# Antibody substitutions at a helical site on a RidA family protein

An arginine on a helix of the target, a RidA family protein, met the starting antibody Fv through both hydrogen bonds and aromatic contacts.

Target sequence: MSKPEFFATPGYGETQSENMHYSQAVRIGDRVETSGQGGWDDGFEFPETLEEEIVRAFDNVERTLRAAGSSWADVVHVNSYHVLGDDSFDDHNRVMVEQFRKRMGERKPIWTESGVTALGHPKMRVEIRVTAVDQGIADD

Starting design: VH: DVQLVESGGGLVQPGGSLRLSCTVSGISLSSIAITWVRQAPGKGLEYIGYISLVGKTNYADSVKGRFTISKDTSKNTVYLQMNSLRAEDTAVYYCARDNYERGGFDLWGQGTLVTVSS VL: DIQMTQSPSTLSASVGDRVTITCQSSQNSRRIYALSWYQQKPGKAPKLLIYWIDRLQSGVPSRFSGSGSGTEFTLTISSLQPDDFATYYCAGLLVDGLITFGQGTKLEIK

A model of the two together, with the target as the first chain:
């Protein structure tokens, strides 16, 4: 029976752990769950374009997974939340699907996508949380 | 334009103390982590310790208990307090930005020389 | 307790050669948060070349590349240039926050 282990993403996650009293990942045995990650840098600044913000959110999910000993290669379940504004779901999904292919190759995770009125920061257009399950020993 | 400048190096006798400074410009210390790395003459790089964005510290076993890292955000400066110095501590001391977005040290100071000798 | 072991310790090569430097970790890749490579010339601070195992730092020539899996990571220079004669270090940041450098590889002109 595995005890939960909690992780802060090195950098911005340490700040959030101190200021907001939460963790970015939990590992229970071979399963990792993440909190929602946005397209921010470690100073909580956001890229100008939607494409760059989505790419950064995927990078931050990877950073969070690696803090817990996992990666996008082990992801089985994606939840994503989008503030569309003037953009469409097609605008978001073009980048999302491109990133899925790049990071997971042949793996096709289950995915639930929602449009929302707001996210936790006024500049956020996307937030992504994932479930990963170890697929064996990491690449060696 | 982010810049790191070390200062405070010099000659010190074994058993003595010395405080190094790493002055940061172009960015607030609340936004970055700083790592101290040293290099003895003709030798490789050695991790000494770090101070995180939130002020948490970690130290290499070789210096634990003798060295202390702290910061003064009002002066945008990180300090390395070195006590009980030994000849083996003779090195150039660098401060470096630990850029967690890149998983590496993307900015380094010029280094400051510490010589521990009788 | 991570150890990063580089090989070779010294490498002699000519301009135009393809060179490979290896960094072996005592911890498997699941335990490594980040792996990076640095170039250092005498009297100068190290310079970041490669981060996240295989990503090229801005301003670094494309002849440099990184790769790795498991416990073994490599830095490759595809066609050696005069400016590349230097000492190279890998560094590992583990998921538990420990940071360590390889002992270095000196790349010398043949």
């Amino acid at each position: 029976m595995s005890k939960p282990e909690f992780f802060a993403t090195p950098g911005y996650g340490e700040t959030q752990s101190e200021n907001m009293h939460y963790s970015q990942a939990v590992r229970i045995g071979d399963r990792v769950e993440t909190s929602g990650q946005g397209g921010w840098d470690d100073g909580f600044e956001f890229p100008e374009t939607l494409e760059e913000e989505i790419v950064r959110a995927f990078d931050n999910v990877e950073r969070t997974l690696r803090a817990a000993g996992s990666s996008w290669a082990d992801v089985v379940h994606v939840n994503s939340y989008h503030v569309l504004g003037d953009d469409s779901f097609d605008d978001h999904n073009r980048v999302m699907v491109e990133q899925f292919r790049k990071r997971m190759g042949e793996r096709k995770p289950i995915w639930t996508e929602s449009g929302v009125t707001a996210l936790g920061h006024p500049k956020m257009r996307v937030e992504i949380r994932v479930t990963a399950v170890d697929q064996g020993i990491a690449d060696d | 334009d982010v810049q790191l400048v070390e200062s405070g190096g010099g000659l010190v006798q074994p058993g003595g103390s010395l405080r190094l400074s790493c002055t940061v410009s172009g960015i607030s210390l609340s936004s970055i982590a700083i790592t101290w790395v040293r290099q003895a003459p003709g030798k490789g790089l050695e991790y000494i310790g770090y101070i995180s964005l939130v002020g948490k510290t970690n130290y290499a076993d070789s210096v634990k208990g003798r060295f202390t890292i702290s910061k003064d955000t009002s002066k945008n400066t990180v300090y390395l307090q070195m006590n009980s110095l030994r000849a083996e501590d003779t090195a150039v001391y660098y401060c470096a930005r630990d850029n967690y977005e890149r998983g590496g040290f993307d900015l380094w100071g010029q280094g400051t020389l510490v010589t521990v000798s009788s | 307790d991570i150890q990063m072991t580089q090989s070779p310790s010294t490498l002699s090569a000519s301009v135009g050669d393809r060179v490979t430097i290896t960094c072996q970790s005592s911890q498997n890749s699941r335990r490594i948060y980040a792996l990076s490579w640095y170039q250092q010339k005498p009297g100068k601070a190290p310079k970041l070349l490669i981060y996240w195992i295989d990503r090229l730092q801005s301003g670094v020539p494309s002849r440099f590349s990184g790769s790795g899996s498991g416990t073994e990571f490599t830095l490759t220079i595809s066609s050696l240039q005069p400016d590349d004669f230097a000492t190279y270090y890998c560094a590992g940041l583990l998921v538990d926050g420990l940071i360590t450098f390889g002992q270095g590889t000196k790349l010398e002109i043949k």

Nothing was measured in the laboratory: all structures and outcomes were computed. Antibody residues are marked HC (heavy chain) or LC (light chain) and numbered sequentially along each chain; unmarked residues, such as that arginine, R66, are the target's. Each round modified the template, the best design so far.

## Round 1

HC S31K, HC L53S and LC V95K were combined. HC S31 had no stable contact, HC L53 lay against G11, and LC V95 against A67.

Under these substitutions, predicted binding was far worse, and the template stayed. No reliable complex emerged, perhaps partly because lysine brought charge to a small nonpolar contact beside R66.

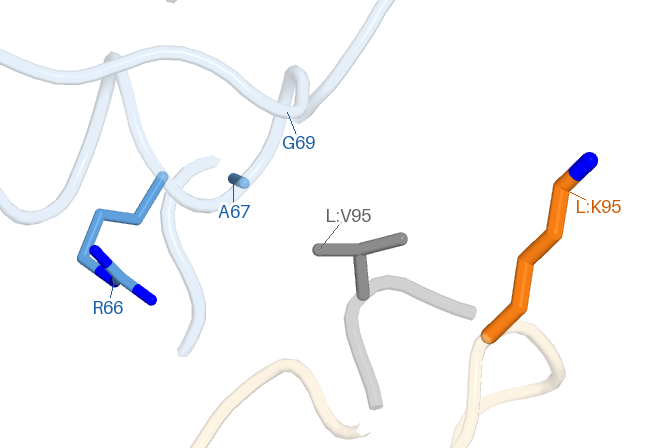
LC V95K overlaid on the template's pose near R66, A67 and G69, with the old side chain gray, the new orange and target residues blue. In every panel, a dashed line is a polar contact in that particular model; the discussion ignores those that don't recur across predictions.

## Round 2

HC V54I changed a residue touching E14, T15 and E18, and LC V95P one touching A67. HC F105L lay outside the contacts.

This variant was a better predicted binder and became the template. HC I54 touched only E14, LC P95 retained A67, HC L105 remained uninvolved, and the LC S29 backbone gained a hydrogen bond to R66. Proline may have stiffened its loop, but no substitution could be credited individually.

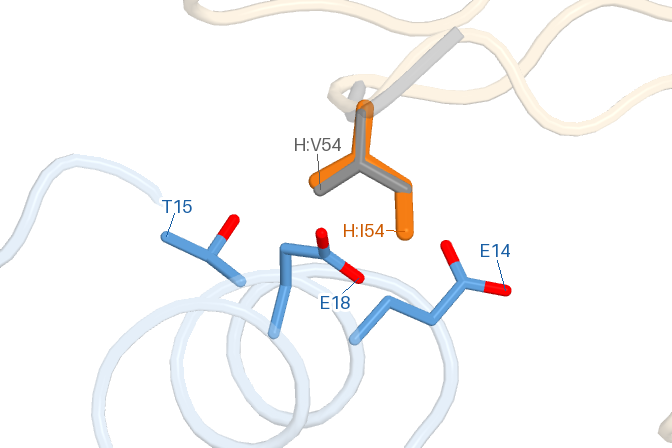
HC V54I beside E14, T15 and E18.

## Round 3

HC Y100G removed a ring from P10 and G11, and LC P95G one from A67. HC E101D shortened an acid that lay against the like-charged D41 and D42 and hydrogen-bonded to the D42 backbone.

Compared with the template, which was retained, these changes produced roughly equivalent predicted binding. The HC G100 backbone hydrogen-bonded to R63, and HC D101, still near D41, formed a salt bridge with R63. LC G95 only grazed P10, while LC R30 gained I137 and LC Y33 gained A67. These contacts plausibly offset the lost rings.

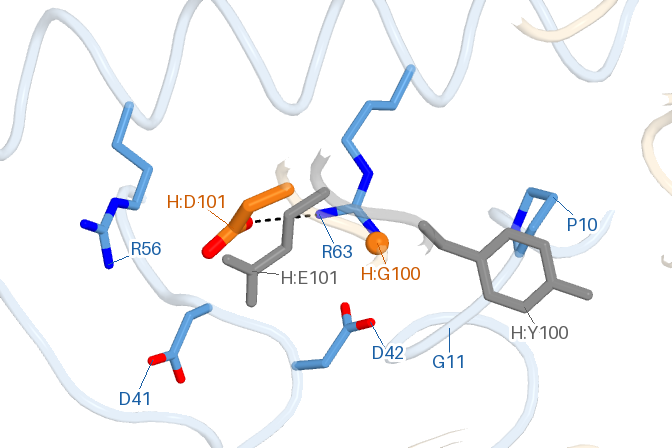
HC Y100G and HC E101D with P10, G11, D41, D42 and R63.

## Round 4

HC Y100I and HC E101K altered the contacts with P10, G11, D41 and D42. LC I32S changed a residue whose backbone bonded to R66.

The computed verdict was greatly weakened binding, without a dependable pose, so the template stood. Lysine might have been expected to suit the aspartates, but nearby R63 could have repelled it.

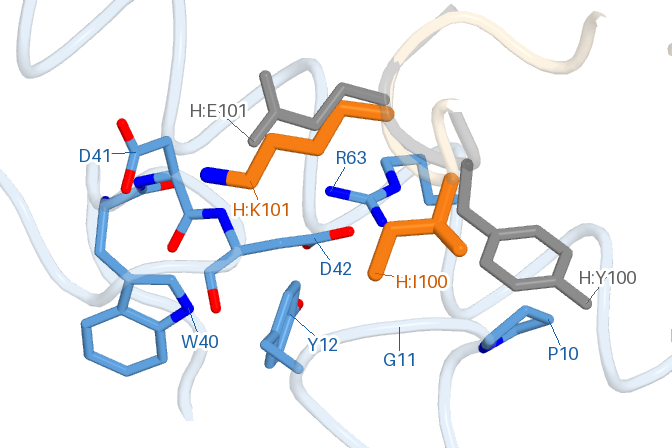
HC Y100I and HC E101K overlaid on the template's pose near P10, D41, D42 and R63.

## Round 5

HC I54T, at the E14 contact, accompanied HC Y100I beside P10 and G11 and HC E101N beside D41 and D42.

Owing to these substitutions, the modelled complex weakened sharply, and the variant was discarded. Its placement was uncertain. Since glycine had been tolerated at HC 100, isoleucine's branched shape was a likelier problem than the missing ring alone.

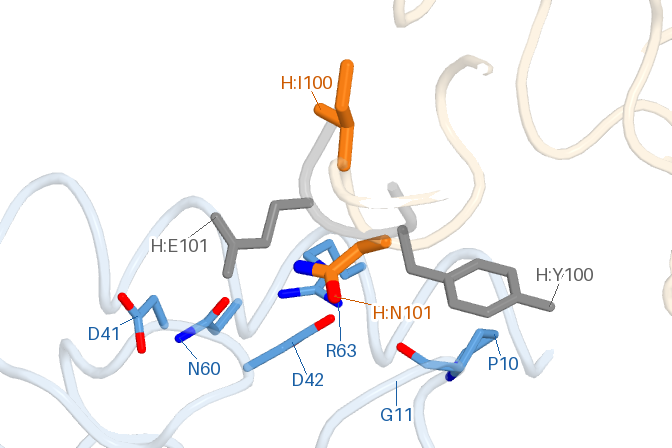
HC Y100I and HC E101N overlaid on the template's pose near P10, G11, D42 and R63.

## Round 6

HC Y100F removed the hydroxyl from the ring on P10 and G11, HC E101P replaced the acid beside D41 and D42, and LC P95G altered the A67 contact.

Under this combination, predicted binding was much worse, with no trustworthy pose, and the template remained. LC P95G had been tolerated in round 3, directing suspicion toward the HC pair; proline could have distorted that loop.

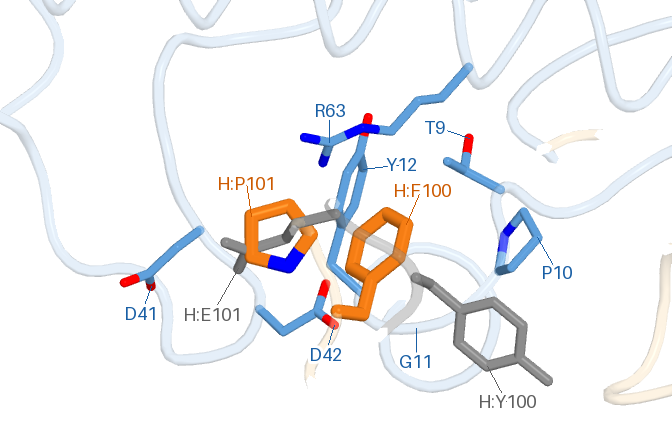
HC Y100F and HC E101P with P10, G11, D41, D42 and R63.

## Round 7

HC I54Y enlarged the residue on E14. LC Y33D and LC W52Y replaced rings lying against R63 and R66; LC Y33 also touched P10 and hydrogen-bonded to both arginines.

The variant was a far worse predicted binder and was dropped. No pose was secure. Aromatic faces suit arginine's flat, charged group, and the smaller replacements may have given up that fit.

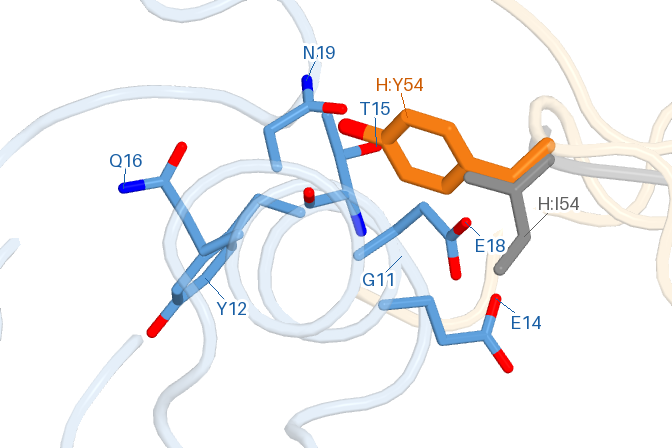
HC I54Y overlaid on the template's pose near E14, T15 and E18.

## Round 8

LC Y33Q replaced the ring touching P10, R63 and R66. LC R55K altered a salt bridge to D59, near R103, and LC P95L the contact with A67.

Relative to the template, which stayed, the changes produced much looser predicted binding and no reliable arrangement. Glutamine, like aspartate, may have lacked the broad surface that LC Y33 supplied.

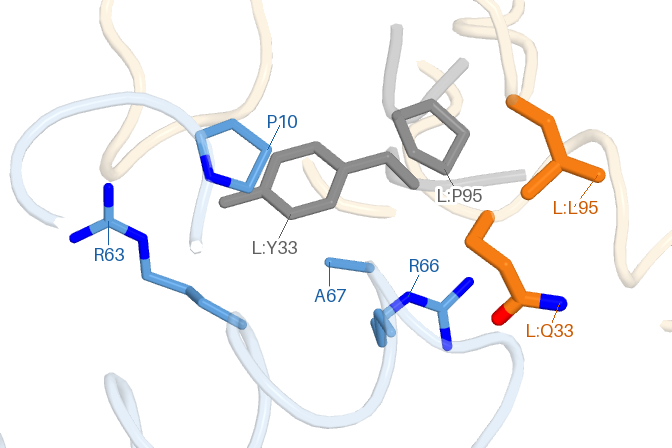
LC Y33Q and LC P95L overlaid on the template's pose near P10, R63, R66 and A67.

## Round 9

LC S29D and LC I32F changed residues whose backbones bonded to R66. LC R30N replaced the salt-bridge partner of D134 and D139.

The prediction was severely weakened binding with an unresolved pose, leaving the template in place. Losing a positive charge while adding a negative one probably suited these aspartates poorly.

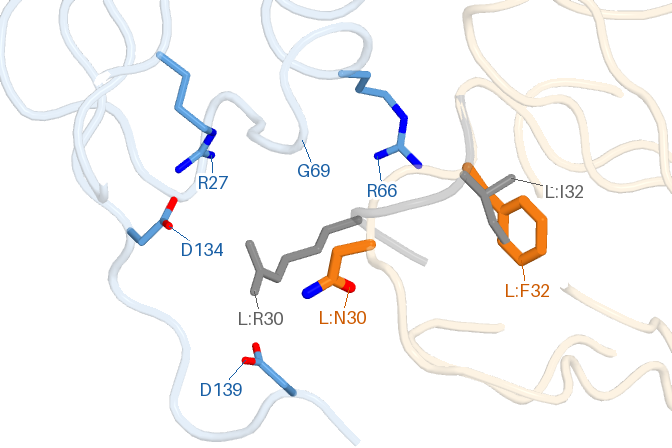
LC R30N and LC I32F overlaid on the template's pose near R66, D134 and D139.

## Round 10

HC A33S and HC D98P changed residues without stable contacts, while HC Y100I replaced the ring on P10 and G11.

With these substitutions, the modelled complex weakened greatly and lacked a credible pose; the template was kept. HC Y100I had now accompanied repeated losses, although proline could also have bent the loop.

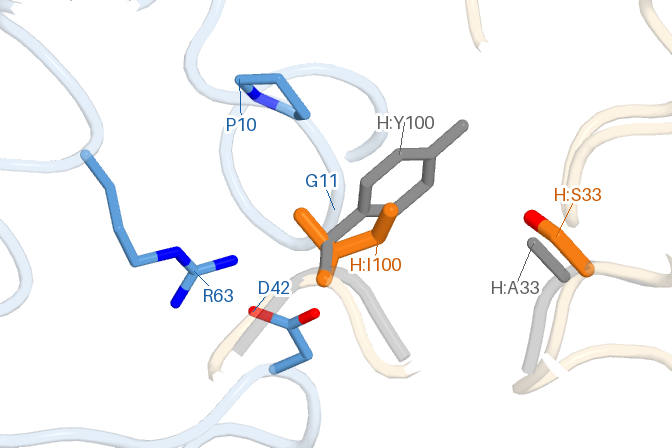
HC Y100I and HC A33S with P10, G11, D42 and R63.

## Round 11

HC L53S changed a residue now just brushing T15. HC Y100F and HC E101P again altered the contacts with P10, G11, D41 and D42.

Under these changes, predicted binding was far worse, and none was kept. The uncertain pose echoed round 6, reinforcing suspicion of the shared pair without separating its members.

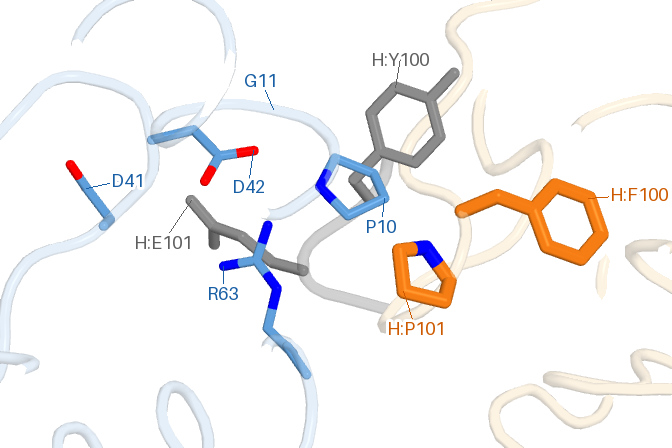
HC Y100F and HC E101P overlaid on the template's pose near P10, D41, D42 and R63.

## Round 12

HC Y50E changed a residue grazing E14, HC E101R reversed the charge beside D41 and D42, and LC R30S removed the partner of D134 and D139.

The variant was a much poorer predicted binder, so the template held. It could not be placed reliably. Lost salt bridges, or repulsion from E14 or R63, might have contributed.

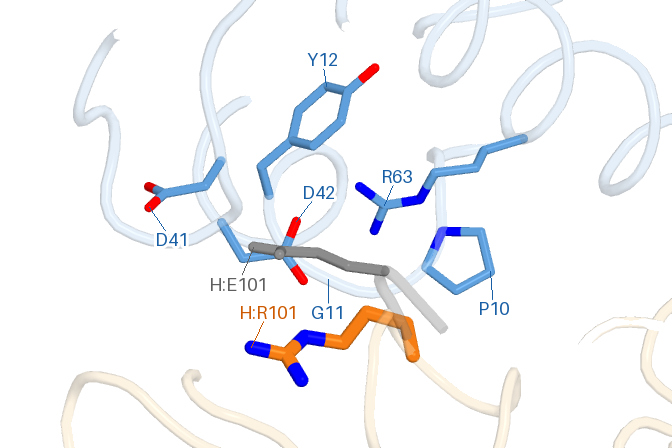
HC E101R overlaid on the template's pose near D41, D42 and R63.

## Round 13

HC Y50Q and HC S52F changed residues in faint contact with E14, and LC R30A removed the charge facing D134 and D139.

Against the template, these substitutions produced far looser predicted binding and were discarded. No convincing pose resulted. Losing LC R30 was again a plausible cause, though phenylalanine could have crowded E14.

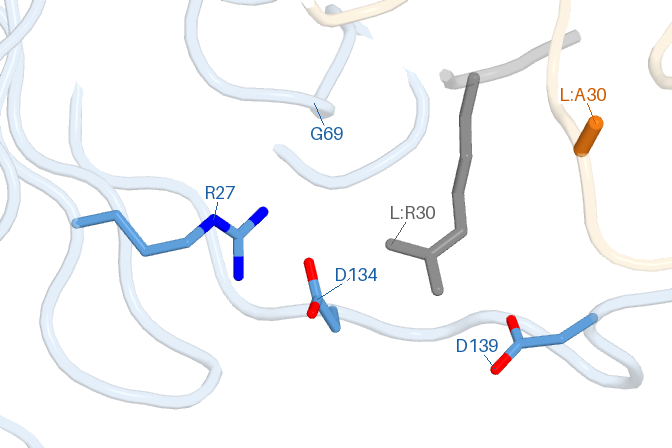
LC R30A overlaid on the template's pose near R27, D134 and D139.

## Round 14

HC D98L and LC L93Q changed residues without stable contacts, and LC N28A one that skimmed A138, D139 and D140.

The computed verdict was improved binding, and this variant became the template. None of the new residues steadily touched the target. LC Y33 gained A67 but lost its hydrogen bond to R63, and HC E101 no longer rested against D42. These contacts did not explain the gain.

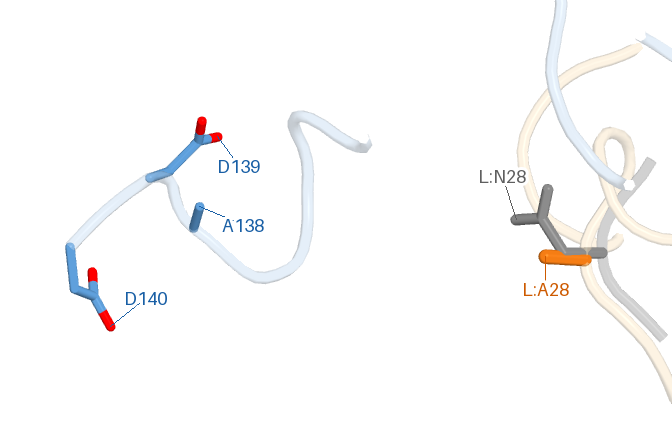
LC N28A with A138, D139 and D140.

## Round 15

HC L53T altered a contact with G11, and HC Y100H the ring on P10, G11 and D42. LC Y33R replaced the ring on P10, R66 and A67, at a position whose backbone bonded to R66.

Owing to these substitutions, the modelled complex weakened drastically, and the template stayed. No dependable pose remained; arginine beside R66 may have introduced repulsion.

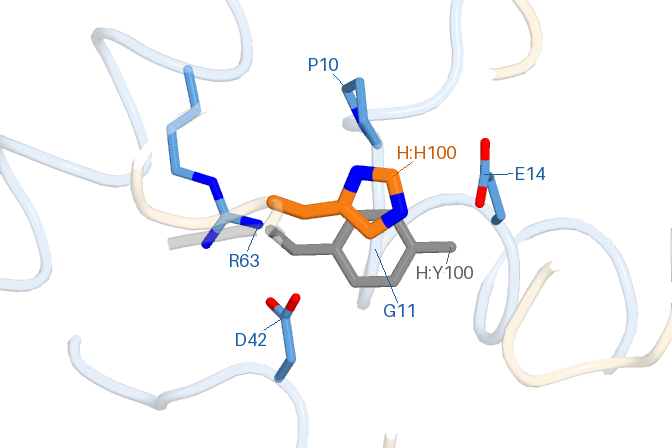
HC Y100H with P10, G11, D42 and R63.

## What the predictions favor

The round 14 design was best overall, with a confidently modelled interface and far better predicted binding than the start. It carried HC V54I, D98L and F105L, and LC N28A, L93Q and V95P.

Final design: VH: DVQLVESGGGLVQPGGSLRLSCTVSGISLSSIAITWVRQAPGKGLEYIGYISLIGKTNYADSVKGRFTISKDTSKNTVYLQMNSLRAEDTAVYYCARLNYERGGLDLWGQGTLVTVSS VL: DIQMTQSPSTLSASVGDRVTITCQSSQASRRIYALSWYQQKPGKAPKLLIYWIDRLQSGVPSRFSGSGSGTEFTLTISSLQPDDFATYYCAGQLPDGLITFGQGTKLEIK

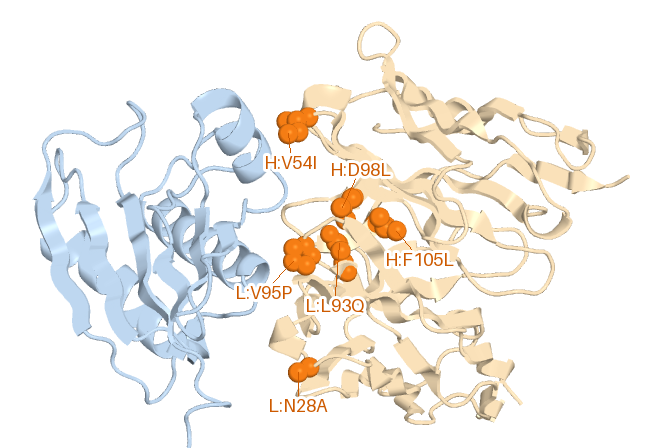
The final complex, with the target pale blue, the binder pale orange and side chains differing from the start as orange spheres.

Because substitutions always came in groups, individual preferences remained inferences. The predictions favored surrounding R66 with backbone hydrogen bonds from LC S29, I32 and Y33 and aromatic faces from LC Y33 and W52, the latter also covering R63. They favored arginine at LC 30, paired with D134, and a compact, uncharged residue such as proline at LC 95, against A67.

On the HC, they favored nonpolar L53 and I54 against G11, E14 and T15, with the small HC S52 hydrogen-bonding to E14. Tyrosine suited HC 100 over P10 and G11, although glycine was tolerated alongside HC D101. An acid suited HC 101 despite nearby D41 and D42, perhaps because R63 was also close.

The changes to avoid were those recurring in large predicted losses: replacing LC Y33 or LC R30, placing isoleucine or phenylalanine at HC 100, and removing the negative charge at HC 101.